Substitutions in a nanobody against a bleomycin resistance protein

Target, a bleomycin resistance protein from Bacteroidota: MKIIPILRCNDLKEAVAFYTNVLDFTLKYPNDSDNKWAIDLIKNDAEILLTSMDGTPRIAIIVRVDDVDALFKKYIDRGLTVPNNPDSPVHNAPINQTWGMREFYVNDPSGNTLRFTAPID

Starting nanobody: QVQLQESGGGLVQPGGSLRLSCAASGDLSNVKVMGWYRQSPGKQRELVATINKYGYAYHVYSVKGRFTISRENAKNAWYLQMNSLKPEDTGVYYCHAYFEDGSSSWGQGTQVTVSS

The predicted pose of the binder on its target:
Amino acid sequence: MKIIPILRCNDLKEAVAFYTNVLDFTLKYPNDSDNKWAIDLIKNDAEILLTSMDGTPRIAIIVRVDDVDALFKKYIDRGLTVPNNPDSPVHNAPINQTWGMREFYVNDPSGNTLRFTAPID
Amino acid sequence: QVQLQESGGGLVQPGGSLRLSCAASGDLSNVKVMGWYRQSPGKQRELVATINKYGYAYHVYSVKGRFTISRENAKNAWYLQMNSLKPEDTGVYYCHAYFEDGSSSWGQGTQVTVSS
């Protein structure tokens, strides 16, 4: 069984550009680049569906990864902009959470949140 | 190994325009993302814009609406049209290619100076 999150996008082209150029996803169906409704993206074993259709709520998803620090550095090098918000340190850089996970959060252009996480140990 | 060469830099007044070009030699069949970075004096190199192999373009907030990245697949080339230039845009601009295996190629850089 496989779960594929559906992420609502205000602008499908902008969202695809963010996920592919910054977060290193690729199109599952390379010939589907002109689709106006929905684009499937993959990275390693992960799959997501971006949609411009109304009525899809904004969501948060947890992304388990091997090394949050290495991944964050890659994303910064690829153009990830951090908000520099003192009220949300986890959006600014990887931090250790009190529940034993090291995490950083990424908000996409449409308000969905990806929570990249790995055990502290 | 892919080699990248920038052209089109120069001196321009505030509000002016420049068009940067990046020509690639070698094999681009495994390229994922092509782009432009810049380095201002005393600062770290920063991303400006990228375009992927599917044609999706991403621009950082500070240049959005003023700069446009584009590519020409048949010529292994990509471009940065820079409009409404500001003194803050001054720096050395590098073209960049990021590949499927996680490696990168960089150009040598071209100077852009925006000064009254």

The site covers helical target residues between K13 and V22, helical D77 and R78, strand residue I39, and loop residues D24, T26, L27, P30, S33 and G79. Numbering is sequential along each chain, with no antibody scheme, and every substitution is in the nanobody. All structures and outcomes here are computed predictions, and real binding may differ.

1. What does Y to Q at position 98 do, where the CDR3 tyrosine lies against target R78 and hydrogen-bonds to it? It is predicted to weaken binding, so the starting design remains the incumbent. Glutamine keeps both kinds of contact, leaving the loss without a clear explanation.

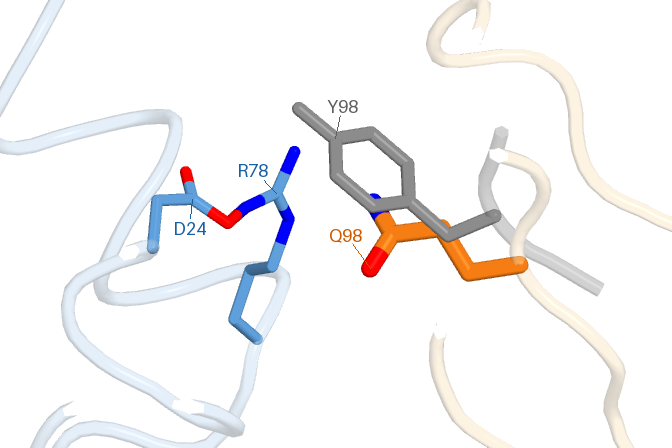
Y to Q at position 98, with the old side chain gray, the new one orange, and target D24 and R78 blue. In every panel, a dashed line is a polar contact in that particular model; the text counts only contacts that most of the models share.

2. How does V to I at position 33 fare, given that this CDR1 valine only grazes target T20, N21 and R78? By the model, the variant is more likely to bind, and it becomes the incumbent. Isoleucine rests against N21, perhaps fitting more closely thanks to its extra carbon.

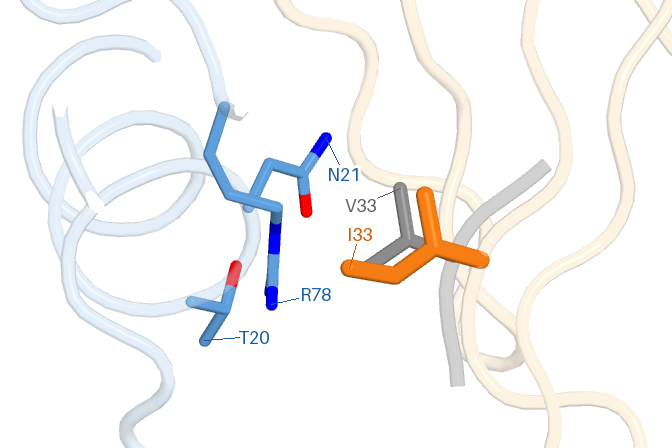
V to I at position 33, beside target T20, N21 and R78.

3. What follows from Y to L at position 56, where the CDR2 tyrosine touches target K13, V16, A17, L27 and S33? The substitution is predicted to be tolerated without gain, and is not kept. Leucine loses L27 and S33, including a hydrogen bond to the S33 backbone. It retains the helix contacts and a bond from its own backbone to target N21, which may suffice.

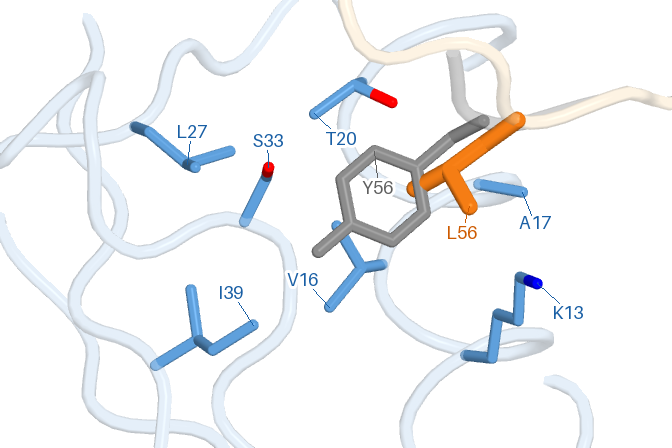
Y to L at position 56, among target K13, V16, A17, L27 and S33.

4. What about Y to D at position 58, where the CDR2 tyrosine contacts target F18, N21, V22 and G79 and hydrogen-bonds to the G79 backbone? This step is predicted to be severely damaging, and the incumbent stays. No reliable pose emerges, but a short, charged side chain probably suits this largely nonpolar patch poorly.

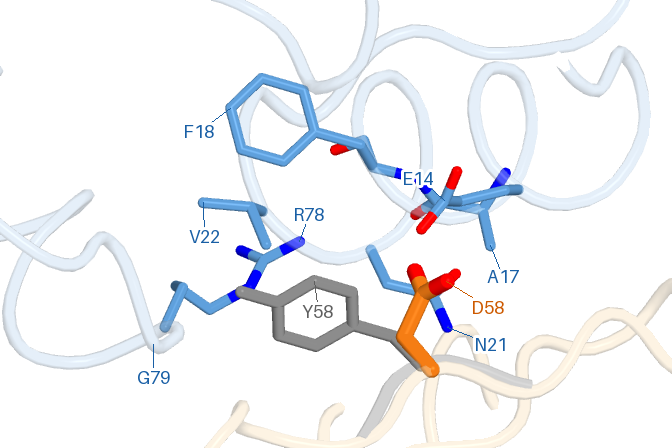
Y to D at position 58, overlaid on the earlier pose near target F18, N21, V22 and G79.

5. What happens with N to L at position 52, where the CDR2 asparagine hydrogen-bonds to target T20 and N21? Predicted binding weakens sharply, and the variant is dropped. The model cannot place it with confidence. Leucine is similar in size, so the missing polar amide is the likely cause.

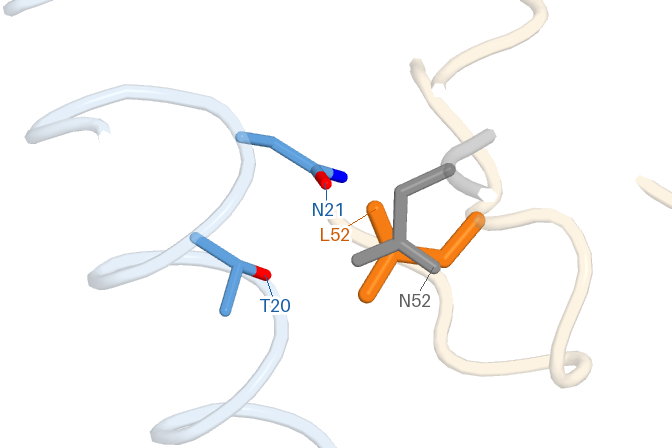
N to L at position 52, with target T20 and N21.

6. Does I to T at position 33 matter, given that isoleucine rests against target N21? It is predicted to be harmless but no improvement, so isoleucine stays. Threonine still touches N21 and adds a hydrogen bond to target R78, possibly making up for its smaller nonpolar surface.

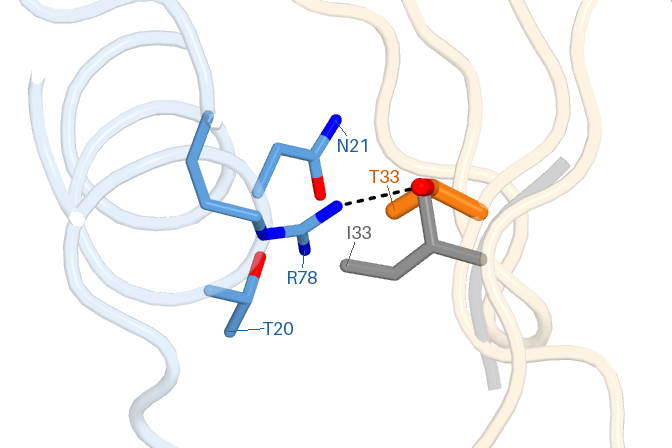
I to T at position 33, near target T20, N21 and R78.

7. How do K to N at position 32 and I to V at position 33 fare, when lysine forms a salt bridge with target D24 and isoleucine touches target N21? Together they are predicted to be harmful, and neither is kept. Asparagine finds no steady partner, valine touches N21, and nanobody Y58 gains contact with target A17. The lost bridge may matter, but undoing step 2 could also explain the result.

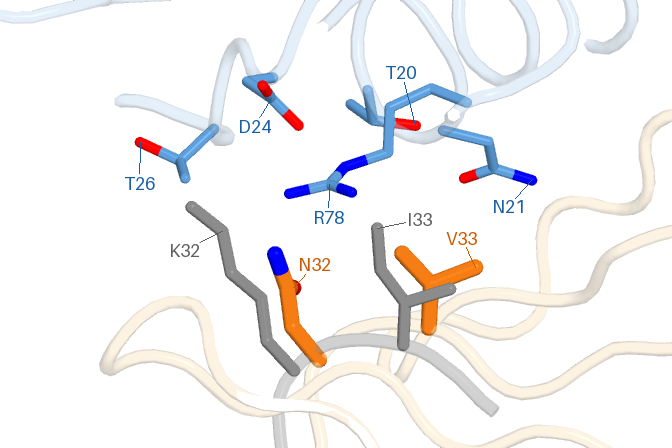
K to N at position 32 and I to V at position 33, with target N21, D24 and R78.

8. What comes of N to Y at position 52, replacing the amide that bonds to target T20 and N21? The model makes this variant far less likely to bind, and the incumbent stands. There is no dependable pose to inspect, though the ring is plausibly too bulky to reproduce those bonds.

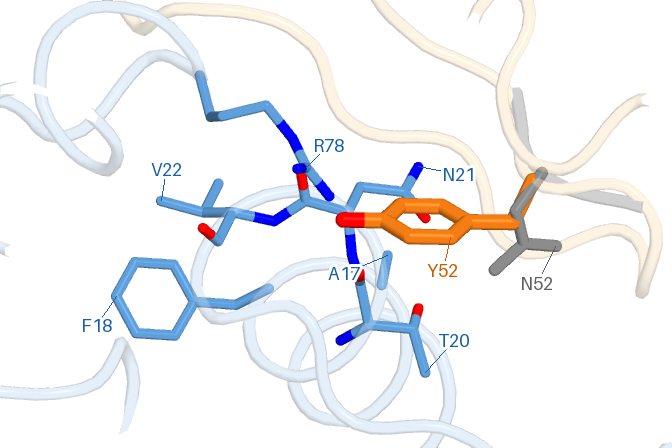
N to Y at position 52, overlaid on the earlier pose beside target T20 and N21.

9. What do Y to R at position 98 and S to T at position 104 do, when tyrosine lies against target R78 and the CDR3 serine has no steady contact? The pair is predicted to be advantageous, and both enter the incumbent. Arginine touches R78 despite their like charges and forms a salt bridge with target D24, while nanobody K32 loses its own. Threonine makes no lasting contact, so the new bridge is a plausible cause, but neither substitution is tested alone.

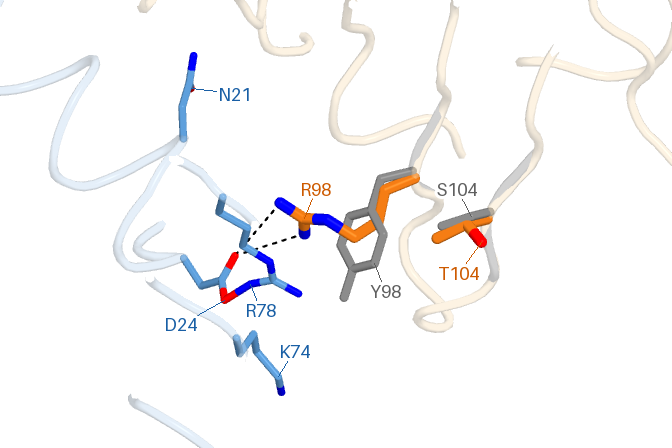
Y to R at position 98 and S to T at position 104, with target D24, K74 and R78.

10. What about N to I at position 52 with Y to A at position 58, where asparagine bonds to target T20 and N21 and tyrosine covers target F18, N21, V22 and G79? The combination is predicted to be very harmful and is discarded. Its pose is uncertain, and lost hydrogen bonds, lost ring packing or both could be responsible.

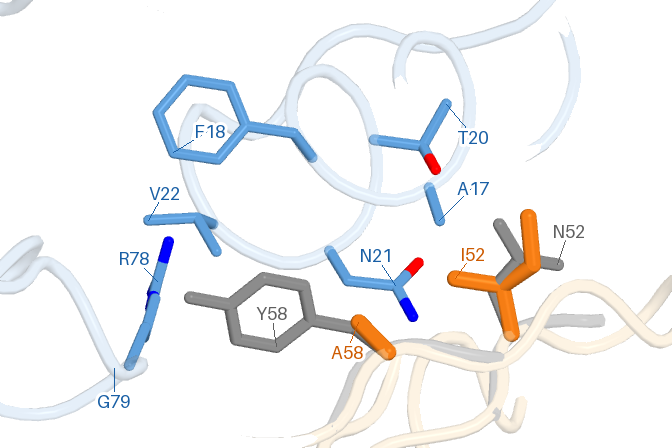
N to I at position 52 and Y to A at position 58, overlaid on the earlier pose near target F18, T20, N21 and V22.

11. How does the design respond to N to E at position 52 and Y to L at position 56, whose old residues bond to target T20 and N21 and cover the patch around target V16? It is much less likely to bind, by the model, so the incumbent holds. No trustworthy pose results. Since leucine is tolerated in step 3, suspicion falls on the longer, charged glutamate.

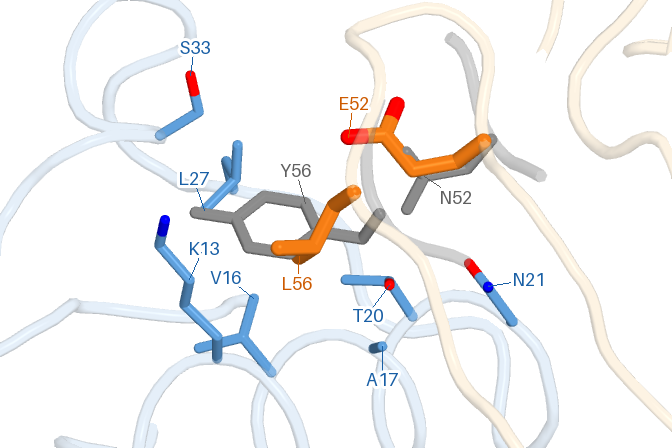
N to E at position 52 and Y to L at position 56, with target V16, T20, N21 and S33.

12. What is the effect of T to I at position 50, where the CDR2 threonine hydrogen-bonds to target N21? It is predicted to weaken binding greatly and is set aside. The model settles on no clear pose. Isoleucine removes the hydroxyl and adds bulk, either of which could disturb the fit around N21.

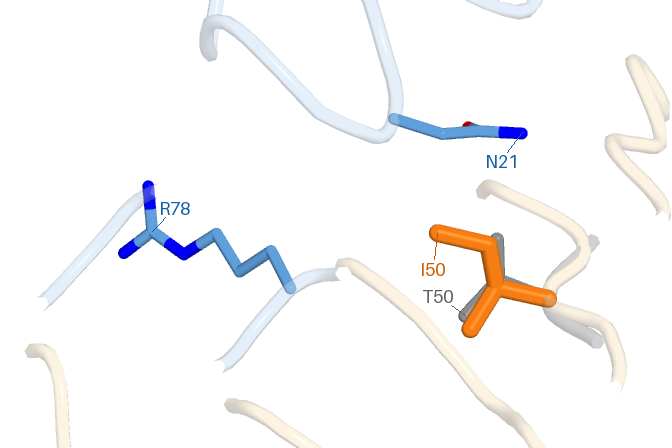
T to I at position 50, near target N21 and R78.

13. What follows from Y to F at position 56 and R to H at position 98, when tyrosine bonds to the target S33 backbone and arginine contacts target D24 and R78? This step is predicted to be damaging, leaving the incumbent unchanged. Phenylalanine keeps the ring contacts but loses the S33 bond, while histidine hydrogen-bonds to R78 without bridging to D24. Step 3 suggests the S33 bond is dispensable, making position 98 the likelier, though unproven, cause.

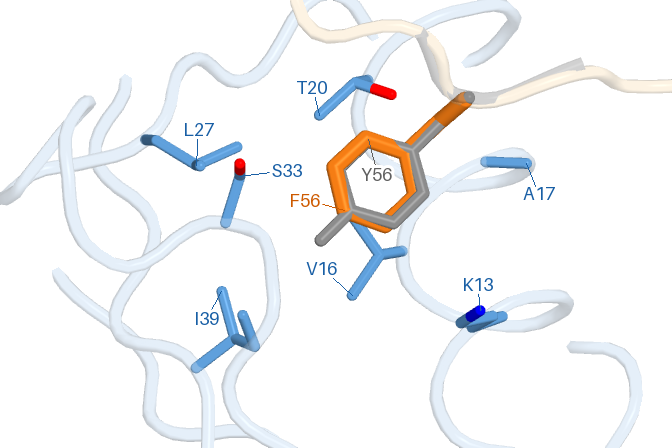
Y to F at position 56, among target K13, V16, A17, L27 and S33.

14. How do Y to N at position 54 and Y to G at position 58 fare, when the first CDR2 ring lies on target L27 and P30 and the second on target F18, N21, V22 and G79? Binding is predicted to be far weaker, and neither carries forward. The variant cannot be placed reliably, and losing either ring might account for that.

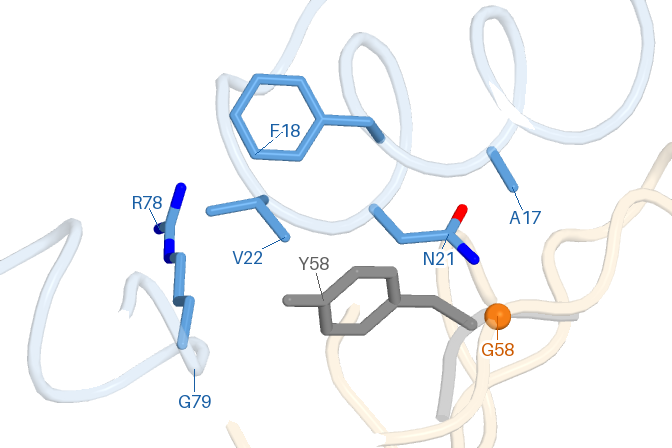
Y to G at position 58, with target F18, N21, V22 and G79.

15. What does Y to R at position 54 do, replacing the ring against target L27 and P30? The substitution is predicted to be highly damaging, so tyrosine stays. No convincing pose appears, perhaps because a flexible, charged side chain matches these nonpolar residues poorly.

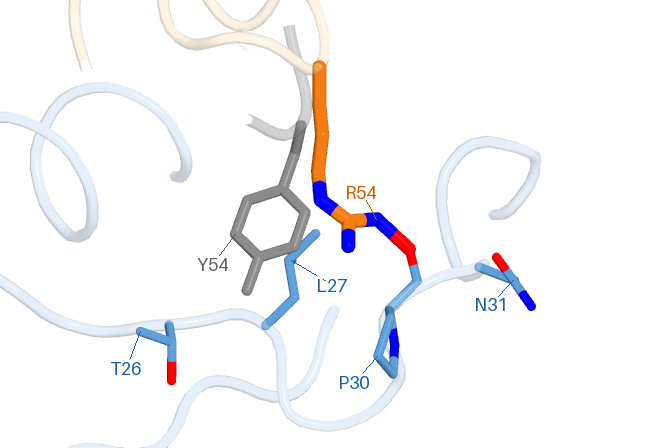
Y to R at position 54, beside target T26, L27, P30 and N31.

16. And Y to K at position 54, at the same contact with target L27 and P30? By the model, this variant is also far less likely to bind, and it is dropped. The pose is again unresolved. Like arginine, lysine brings charge to a patch that seems to prefer a ring.

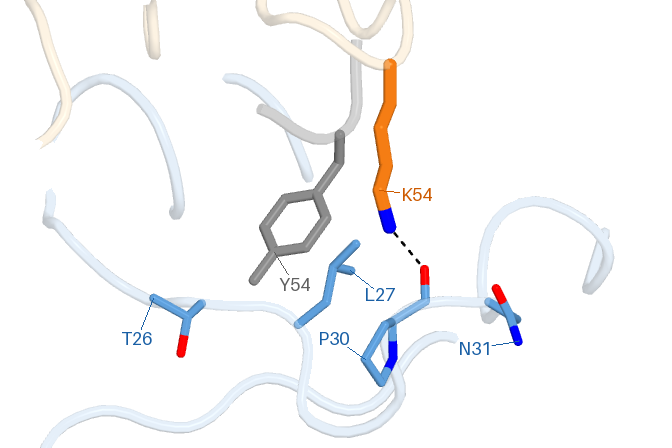
Y to K at position 54, beside target T26, L27, P30 and N31.

17. What happens with T to S at position 50, where threonine hydrogen-bonds to target N21? It is predicted to strengthen binding and joins the incumbent. Serine keeps that bond, and its backbone now bonds to N21 too. Shedding the methyl group may allow a closer approach.

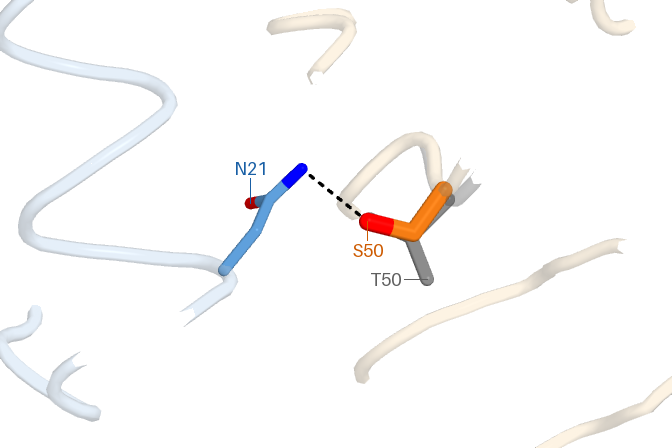
T to S at position 50, with target N21.

The best design overall carries V to I at position 33, T to S at position 50, Y to R at position 98 and S to T at position 104. By the model, it is far more likely to bind than the starting design, although confidence in its interface is moderate.

Final nanobody: QVQLQESGGGLVQPGGSLRLSCAASGDLSNVKIMGWYRQSPGKQRELVASINKYGYAYHVYSVKGRFTISRENAKNAWYLQMNSLKPEDTGVYYCHARFEDGSTSWGQGTQVTVSS

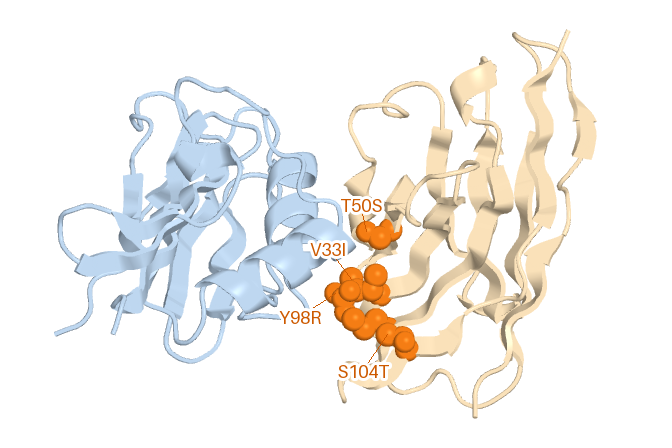
The whole final complex, with the target pale blue, the nanobody pale orange and the changed side chains as orange spheres.

What does this target want from a binder? The predictions favor a close, polar fit around target N21, with a small hydroxyl side chain at nanobody position 50, asparagine at 52, and isoleucine or threonine at 33. They favor tyrosines at 54 and 58 against the nonpolar patches around target L27 and F18, while position 56 accepts leucine as well as tyrosine. Arginine at 98, tested alongside threonine at 104, suits target D24. In the framework, which is never varied, nanobody Y37 bonds to the target D77 backbone, L47 touches target R78 and G79, and K64 pairs with target E14. The predictions argue against nonpolar bulk at position 50, replacing asparagine at 52, positive charge at 54 and removing the ring at 58.